Designing an antibody Fv against a cupin domain

How can a binder grip a surface where acidic side chains, arginines and exposed backbone lie close together? That is the problem posed by this site, mostly loops and strands, on a cupin type-2 domain-containing protein from Pseudomonadota.

Target sequence: MDERTDGQASAQQAGFAGVTRKVLERLPLPGNQQELMVVEVTYPPGGVAPLHRHPVAGAIYIVEGVAESAYGGDEPRQYRAGETLQDRADLPHTLFRNCDPERPLRFLTIYVLEPGRSYTLEP

Starting antibody Fv: VH: EVQLVQSGAEVKKPGSSVKVSCKASGGTFSKYPYSWVRQAPGQGLEWMGGIVPIFDLINYAQKFQGRVTITADESTSTAYMELSSLRSEDTAVYYCARHNWDPFSVKDSKVSWGQGTLVTVSS VL: NFMLTQPHSVSESPGKTVTISCTRSSGNIKKSYVYWYQQRPGSAPTTVIYRDDKRPSGVPDRFSGSIDSSSNSASLTISGLKTEDEADYYCQSDDESTSYKVFGGGTKLTVL

The two are predicted to dock like this:
């Protein structure tokens, strides 16, 4: 079966195997060439992101599963359904993973960015 | 188990600089955040800033911005703090501390402290 | 940034229980872990509670930590007080947006 049928599934780009992304909302903001994006992200069981950065700050809302996340030198913390965390700009995202070996992790990311600009950068 | 060994006590004149070293032994140096914390006589603990050596990520408390320089030398497993333009109110014990994080192996949960370095600033 | 406020001093008799509070002035106390440090005179601090309520190896189980979201505070509780518990106690948490480390002002515990 082809896991890659989702048109937003850049999951085969380096290090993000099995991760899918769906843009749920795009809201143009008046007067500044930016848009508010809401993206639903799904990690496979036990999925681990590579080291990466974000060009802008954002918010993450955990829909289901358990994430573990750390930025810079901060201690890793776990986040469960209904919890939120800041997606911090211009810091190494040193740990992000799905803690559940059996179930997916699903979360929303909410950020403001110029259209066409990537919200995930290499470290 | 890591041990943090700091350089010896110093007596300095106002307007000069001091550089305190903190050598880590018994563990991996570069992955962990190191903080510098001072304590004036009879006073509480005051965070000055810190470094995450593997990322060369340096953060200074606003009060010390412009006077403090924090560095690390991975080849000697040593963190440094230099404080310039010394005043009598900079008389304090200066501690280094290693904070507990490793996103891939979180086994050591406590903050480890150096023995402290007394810096006396007197005319 | 925020402040962490502790009582300046507390005292209690041996065998009794004391609670030291640590109140966060703004934002949510649960956004970052709270640490508690013990400092005896002339010594470096040592960790007695990490991650809100956990004890390092070697710390007696009469030391406990807790979080009260409704008062936006953390507490260190020491039961069965012993004279060796006489020390200064500091809470510490991080500003979740800057990673700055914030210390409470410290509490002198006297065991009478």
């Amino acid at each position: 079966m082809d896991e890659r049928t989702d048109g937003q599934a850049s999951a085969q780009q380096a290090g993000f195997a099995g991760v899918t992304r769906k843009v749920l909302e795009r809201l143009p903001l008046p007067g500044n060439q930016q848009e508010l994006m809401v993206v639903e992200v799904t990690y496979p069981p036990g999925g681990v992101a590579p080291l990466h950065r974000h060009p802008v700050a954002g918010a993450i809302y955990i829909v289901e599963g358990v994430a573990e996340s750390a930025y810079g030198g901060d201690e890793p913390r776990q986040y469960r359904a209904g919890e939120t965390l800041q997606d911090r700009a211009d810091l190494p995202h040193t740990l992000f993973r799905n803690c559940d070996p059996e179930r997916p992790l699903r979360f929303l990311t909410i950020y403001v960015l110029e259209p066409g600009r990537s919200y995930t950068l290499e470290p | 188990e890591v041990q943090l060994v700091q350089s010896g006590a110093e007596v300095k004149k106002p307007g000069s600089s001091v550089k305190v070293s903190c050598k880590a032994s018994g563990g991996t140096f570069s992955k962990y955040p190191y903080s510098w914390v001072r304590q004036a006589p009879g006073q509480g603990l005051e965070w000055m800033g810190g470094i995450v050596p593997i990322f060369d990520l340096i953060n200074y408390a606003q009060k010390f911005q412009g006077r403090v320089t924090i560095t690390a030398d991975e080849s000697t497993s040593t963190a440094y703090m230099e404080l310039s333009s010394l005043r009598s109110e900079d008389t304090a014990v200066y501690y280094c501390a290693r904070h507990n994080w490793d996103p891939f192996s979180v086994k050591d949960s406590k903050v480890s402290w150096g023995q402290g370095t007394l810096v006396t600033v007197s005319s | 940034n925020f402040m962490l406020t502790q009582p300046h001093s507390v005292s209690e008799s041996p065998g009794k229980t004391v609670t030291i509070s640590c109140t966060r002035s703004s934002g949510n106390i649960k956004k970052s872990y709270v640490y508690w440090y013990q400092q005896r005179p002339g010594s470096a601090p040592t960790t007695v509670i990490y991650r809100d309520d956990k004890r390092p190896s070697g710390v007696p189980d009469r030391f406990s930590g807790s979080i009260d979201s409704s008062s936006n505070s953390a507490s260190l509780t020491i039961s069965g007080l012993k004279t060796e518990d006489e020390a200064d106690y500091y809470c510490q948490s991080d500003d979740e947006s800057t990673s700055y480390k914030v210390f409470g002002g410290g509490t002198k515990l006297t065991v009478l």

Every complex described here is modeled, and every binding outcome is a prediction rather than a measurement. Binder residues carry H: for the heavy chain or L: for the light chain, while target residues have no prefix. Numbering is sequential along each chain. Each round alters the incumbent, the best design so far.

Round 1. H:D102 and H:D108 in CDR-H3 make no steady target contact, while L:D94 in CDR-L3 sits near the like-charged D74. What do H:D102S, H:D108T and L:D94S do together?

Result: The design is far more likely to bind, by the model, and becomes the incumbent. H:S102 grazes P76, H:T108 grazes E75, and L:S94 has no steady partner; elsewhere, L:S97 gains a hydrogen bond to Q86. Shedding negative charge probably eases repulsion from D74 and E75, though no single change can be credited.

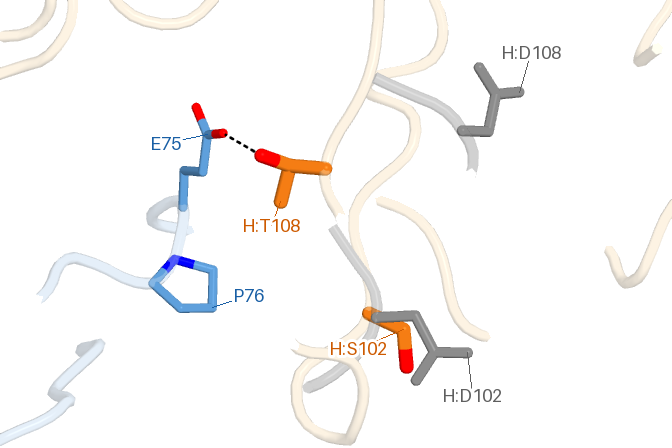
H:D108T and H:D102S near E75 and P76, with the old binder laid onto the new pose, old side chains gray, new ones orange and target residues blue. Throughout, dashed lines are the polar contacts of just the one model drawn; the text counts only contacts that most of the models share.

Round 2. H:T108 grazes E75, L:Y33 in CDR-L1 lies against E75 and R77, and L:S99 in CDR-L3 hydrogen-bonds to D74 and R88. How do H:T108H, L:Y33Q and L:S99W fare?

Result: The set is predicted to be very harmful, and no reliable complex emerges. Tryptophan may not fit the serine's polar niche, but the other changes could also be responsible.

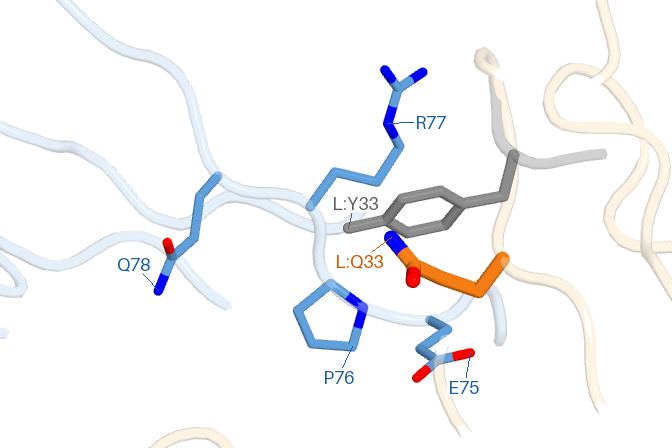
L:Y33Q beside E75, P76, R77 and Q78.

Round 3. H:S105 in CDR-H3 has no steady target contact. What happens with H:S105D?

Result: This is predicted to be harmless but no improvement, so the incumbent stays. The aspartate also finds no steady partner, which may be why its charge is tolerated.

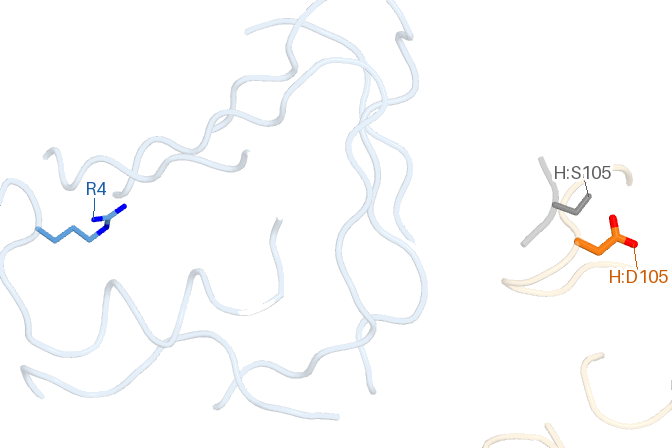
H:S105D near R4.

Round 4. The ring of L:Y33 rests against E75 and R77. What is the effect of L:Y33R?

Result: By the model, the variant is less likely to bind. The arginine still touches E75 but lies close to R77, suggesting repulsion between positive charges. The bond from L:S97 to Q86 also disappears, although H:F55 and H:W101 gain some packing.

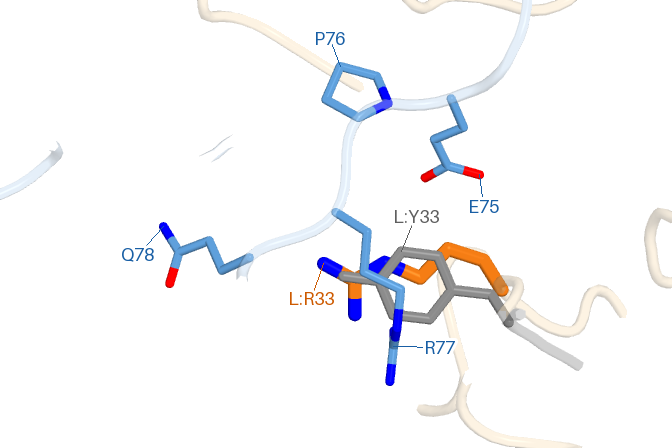
L:Y33R with E75, P76, R77 and Q78.

Round 5. L:K30 in CDR-L1 hydrogen-bonds to R77 through its backbone. What does L:K30W do?

Result: The change is predicted to be helpful and joins the incumbent. Tryptophan keeps the same backbone bond, so the contacts do not explain the gain. Removing a positive charge near R77 is one possible reason.

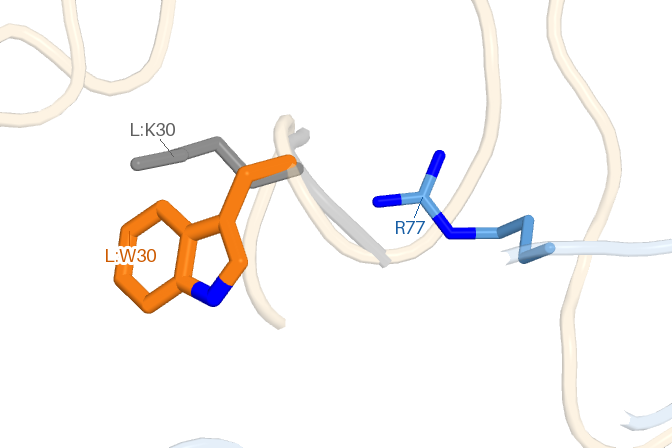
L:K30W beside R77.

Round 6. In this incumbent, L:K31 in CDR-L1 hydrogen-bonds to both the backbone and side chain of T84. How does L:K31Q compare?

Result: Binding is far less likely, by the model. Glutamine only brushes R77 and Q86, and the binder shifts. Despite a new salt bridge from L:K101 to D74, it loses contacts including the bond from H:W101 to G73. The lysine's hold on T84 may help position the whole Fv.

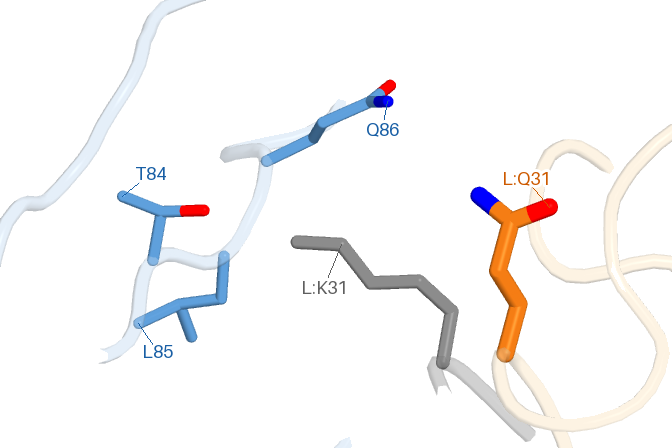
L:K31Q with T84, L85 and Q86.

Round 7. H:L57 in CDR-H2 nestles against G72, L91 and P92 of the target. What follows from H:L57M?

Result: The change is predicted to be harmful. Methionine retains G72 and P92 but loses L91, suggesting that branched leucine fills this hydrophobic patch better.

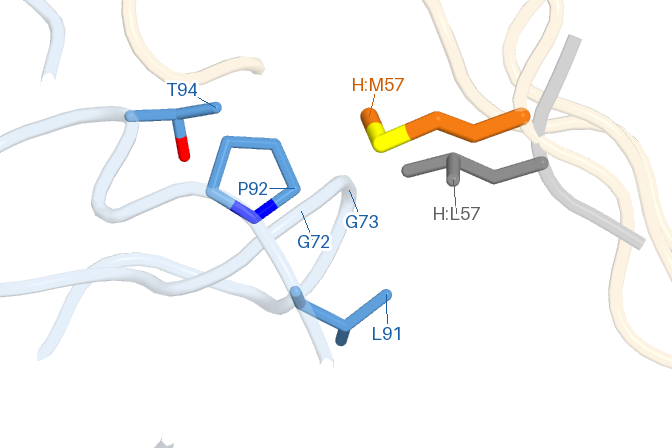
H:L57M with G72, G73, L91, P92 and T94.

Round 8. H:K31 in CDR-H1 has no steady partner, whereas L:K31 bonds to T84. H:W101 in CDR-H3 hydrogen-bonds to the G73 backbone and covers D74, E75 and P76. What do H:K31G, H:W101F and L:K31R do?

Result: Together they are predicted to be very harmful, leaving the binder without a dependable placement. Phenylalanine lacks tryptophan's hydrogen-bond donor, and arginine may not reproduce lysine's geometry, but these effects cannot be separated.

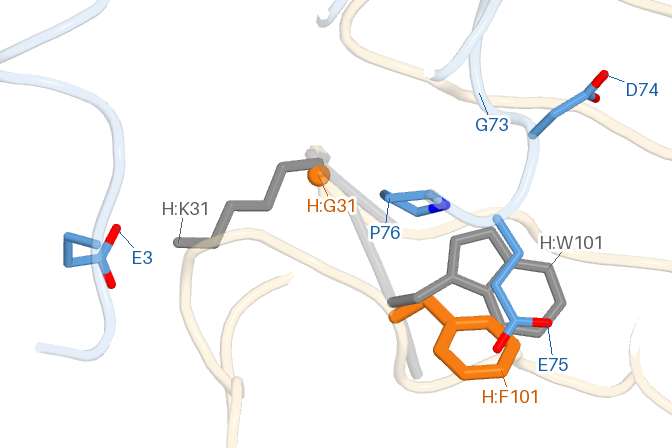
H:W101F and H:K31G, laid onto the earlier pose, with E3 and G73 through P76.

Round 9. H:F55 in CDR-H2 contacts G72 and T94. In CDR-L3, L:S97 hydrogen-bonds to Q86 and, through its backbone, to R88, which L:T98 just brushes. How do H:F55N, L:S97W and L:T98Q fare?

Result: The model finds this variant much less likely to bind and cannot place it with confidence. Lost aromatic packing and crowding near Q86 are both plausible causes.

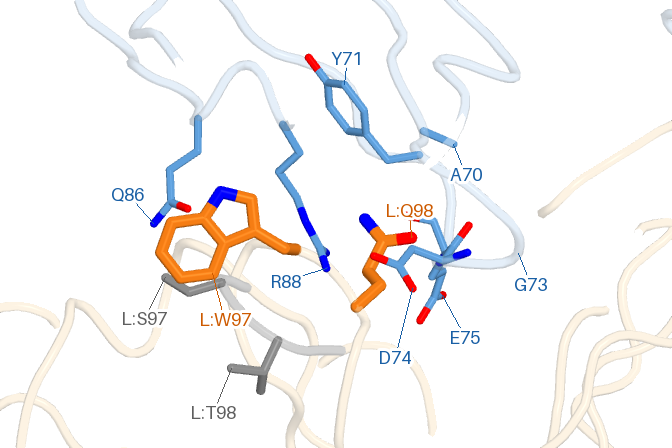
L:S97W and L:T98Q, laid onto the earlier pose, with residues including D74, Q86 and R88.

Round 10. H:P103 in CDR-H3 rests on T94 and makes a backbone hydrogen bond to R4. What happens with H:P103S?

Result: This one change is predicted to be very harmful, with no trustworthy bound arrangement. Proline probably supplies both a nonpolar surface for T94 and rigidity for the loop, which serine would not match.

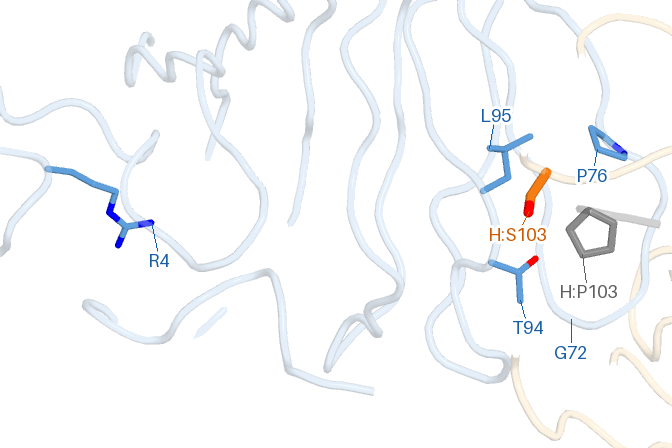
H:P103S with R4, G72, P76, T94 and L95.

Round 11. H:P33 in CDR-H1 lightly touches G73, H:V106 in CDR-H3 leans on R4, and L:K31 bonds to T84. What comes of H:P33Q, H:V106Q and L:K31S?

Result: The design is far less likely to bind, by the model. H:Q33 gains hydrogen bonds to the G73 backbone and D74, H:Q106 has no steady contact, and L:S31 trades T84 for a backbone bond to R77. The binder shifts, losing the bonds from H:W101 to G73 and L:S97 to Q86. The new bonds apparently cannot repay these losses.

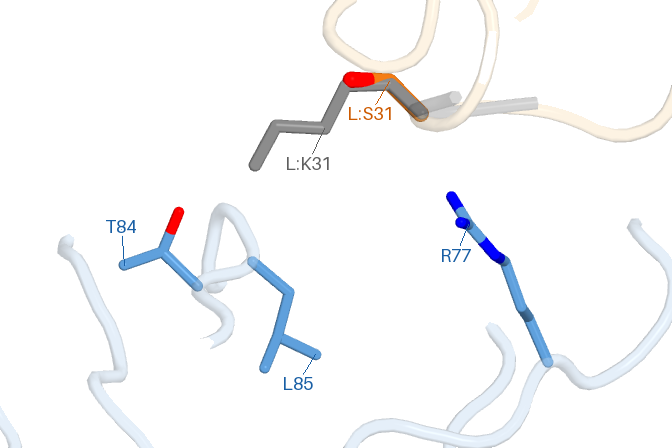
L:K31S with R77, T84 and L85.

Round 12. H:V52 in CDR-H2 sits against G73, H:V106 against R4, and L:K31 bonds to T84. What do H:V52T, H:V106Y and L:K31Y do?

Result: The combination is predicted to be very harmful, and its position on the target is uncertain. Losing the lysine may be enough, as in round 6, though either valine change could contribute.

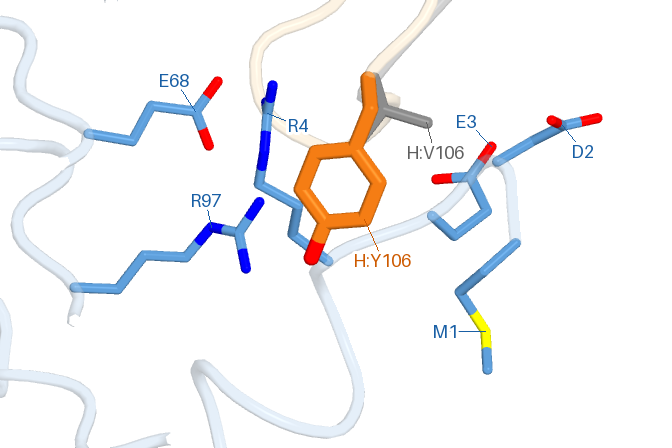
H:V106Y, laid onto the earlier pose, with M1 through R4, E68 and R97.

Round 13. L:S32 in CDR-L1 grazes R77, L:S97 bonds to Q86 and R88, and L:S99 bonds to D74 and R88. How do L:S32M, L:S97T and L:S99T compare with the incumbent?

Result: Binding becomes much less likely, by the model, which settles on no convincing complex. Threonine keeps a hydroxyl, so added bulk at one or more of these positions may be the trouble.

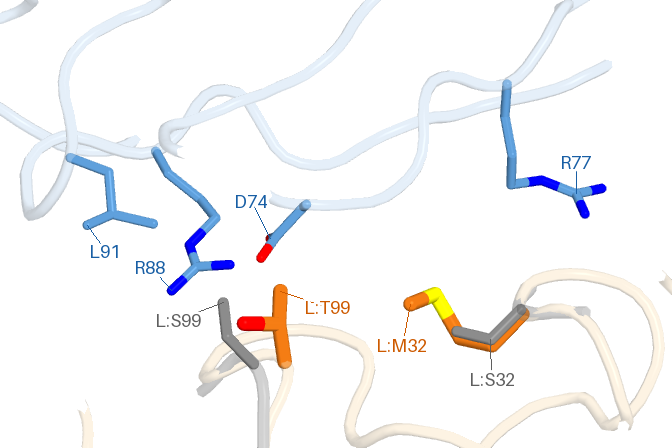
L:S99T and L:S32M, laid onto the earlier pose, with D74, R77, R88 and L91.

Round 14. In CDR-H3, H:W101 bonds to G73 and covers D74 through P76, H:F104 shares a backbone-to-backbone hydrogen bond with R4, and H:V106 leans on R4. What follows from H:W101Y, H:F104Y and H:V106D?

Result: These changes are predicted to be very harmful. H:Y101 keeps the G73 bond but no longer covers D74, and the other two positions release R4. The binder shifts, with H:P103 leaving T94 as H:F55 gains packing. A smaller ring at H:101 or a new acid near an acidic surface could contribute.

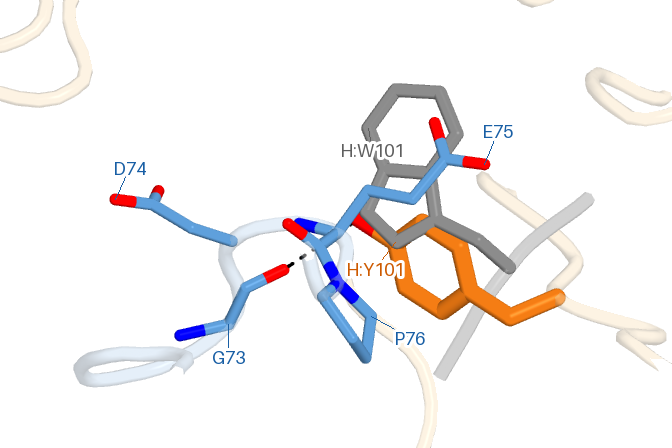
H:W101Y with G73, D74, E75 and P76.

Round 15. L:R51 in CDR-L2 forms a salt bridge with E75. What is the effect of L:R51F?

Result: By the model, the variant is far less likely to bind. Phenylalanine touches E75 but cannot balance its charge, the likely reason. Some contacts form elsewhere, while those from H:V52 to G73, H:V106 to R4 and L:S97 to Q86 vanish.

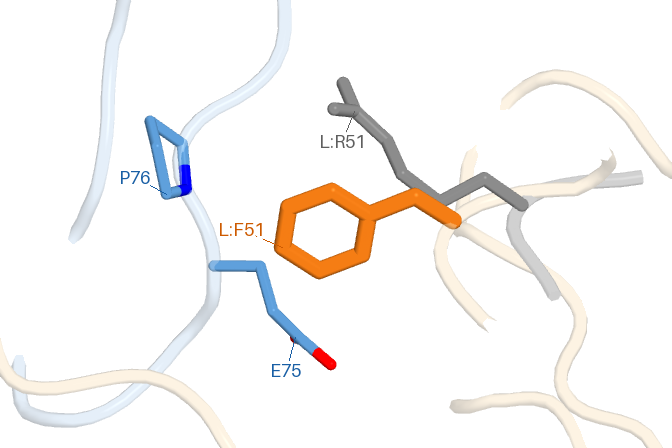
L:R51F beside E75 and P76.

The best design overall is the incumbent from round 5, carrying H:D102S, H:D108T, L:D94S and L:K30W. It is far more likely to bind than the start, by the model, with moderate confidence in its predicted interface.

Final sequence: VH: EVQLVQSGAEVKKPGSSVKVSCKASGGTFSKYPYSWVRQAPGQGLEWMGGIVPIFDLINYAQKFQGRVTITADESTSTAYMELSSLRSEDTAVYYCARHNWSPFSVKTSKVSWGQGTLVTVSS VL: NFMLTQPHSVSESPGKTVTISCTRSSGNIWKSYVYWYQQRPGSAPTTVIYRDDKRPSGVPDRFSGSIDSSSNSASLTISGLKTEDEADYYCQSSDESTSYKVFGGGTKLTVL

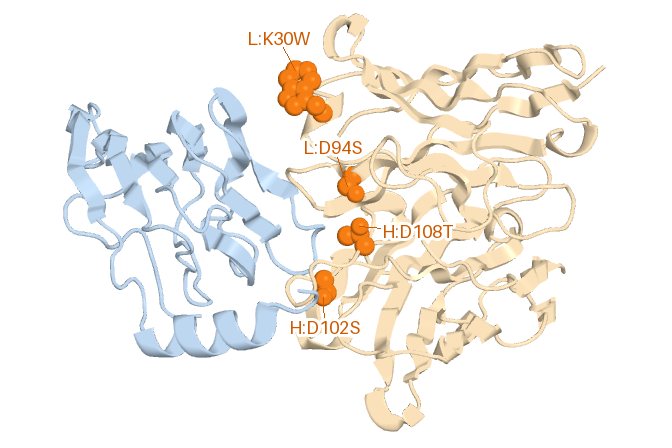
The final complex, with the target pale blue, the binder pale orange and side chains that differ from the start as orange spheres.

The predictions favor a binder that surrounds the G72 to P76 loop and respects its charge. The clearest evidence, from single changes, supports positive L:R51 against E75, lysine at L:31 for T84, rigid H:P103 against T94, branched H:L57 against L91, and tyrosine over arginine at L:33. Tryptophan is preferred to lysine at L:30. Aromatic H:W101 and H:F55, nonpolar H:V106, and the small hydrogen-bonding L:S97 and L:S99 also appear worth keeping, though they are changed only in groups. The predictions argue against surplus acids near D74 and E75, positive charges close to R77, and added bulk at the CDR-L3 serines.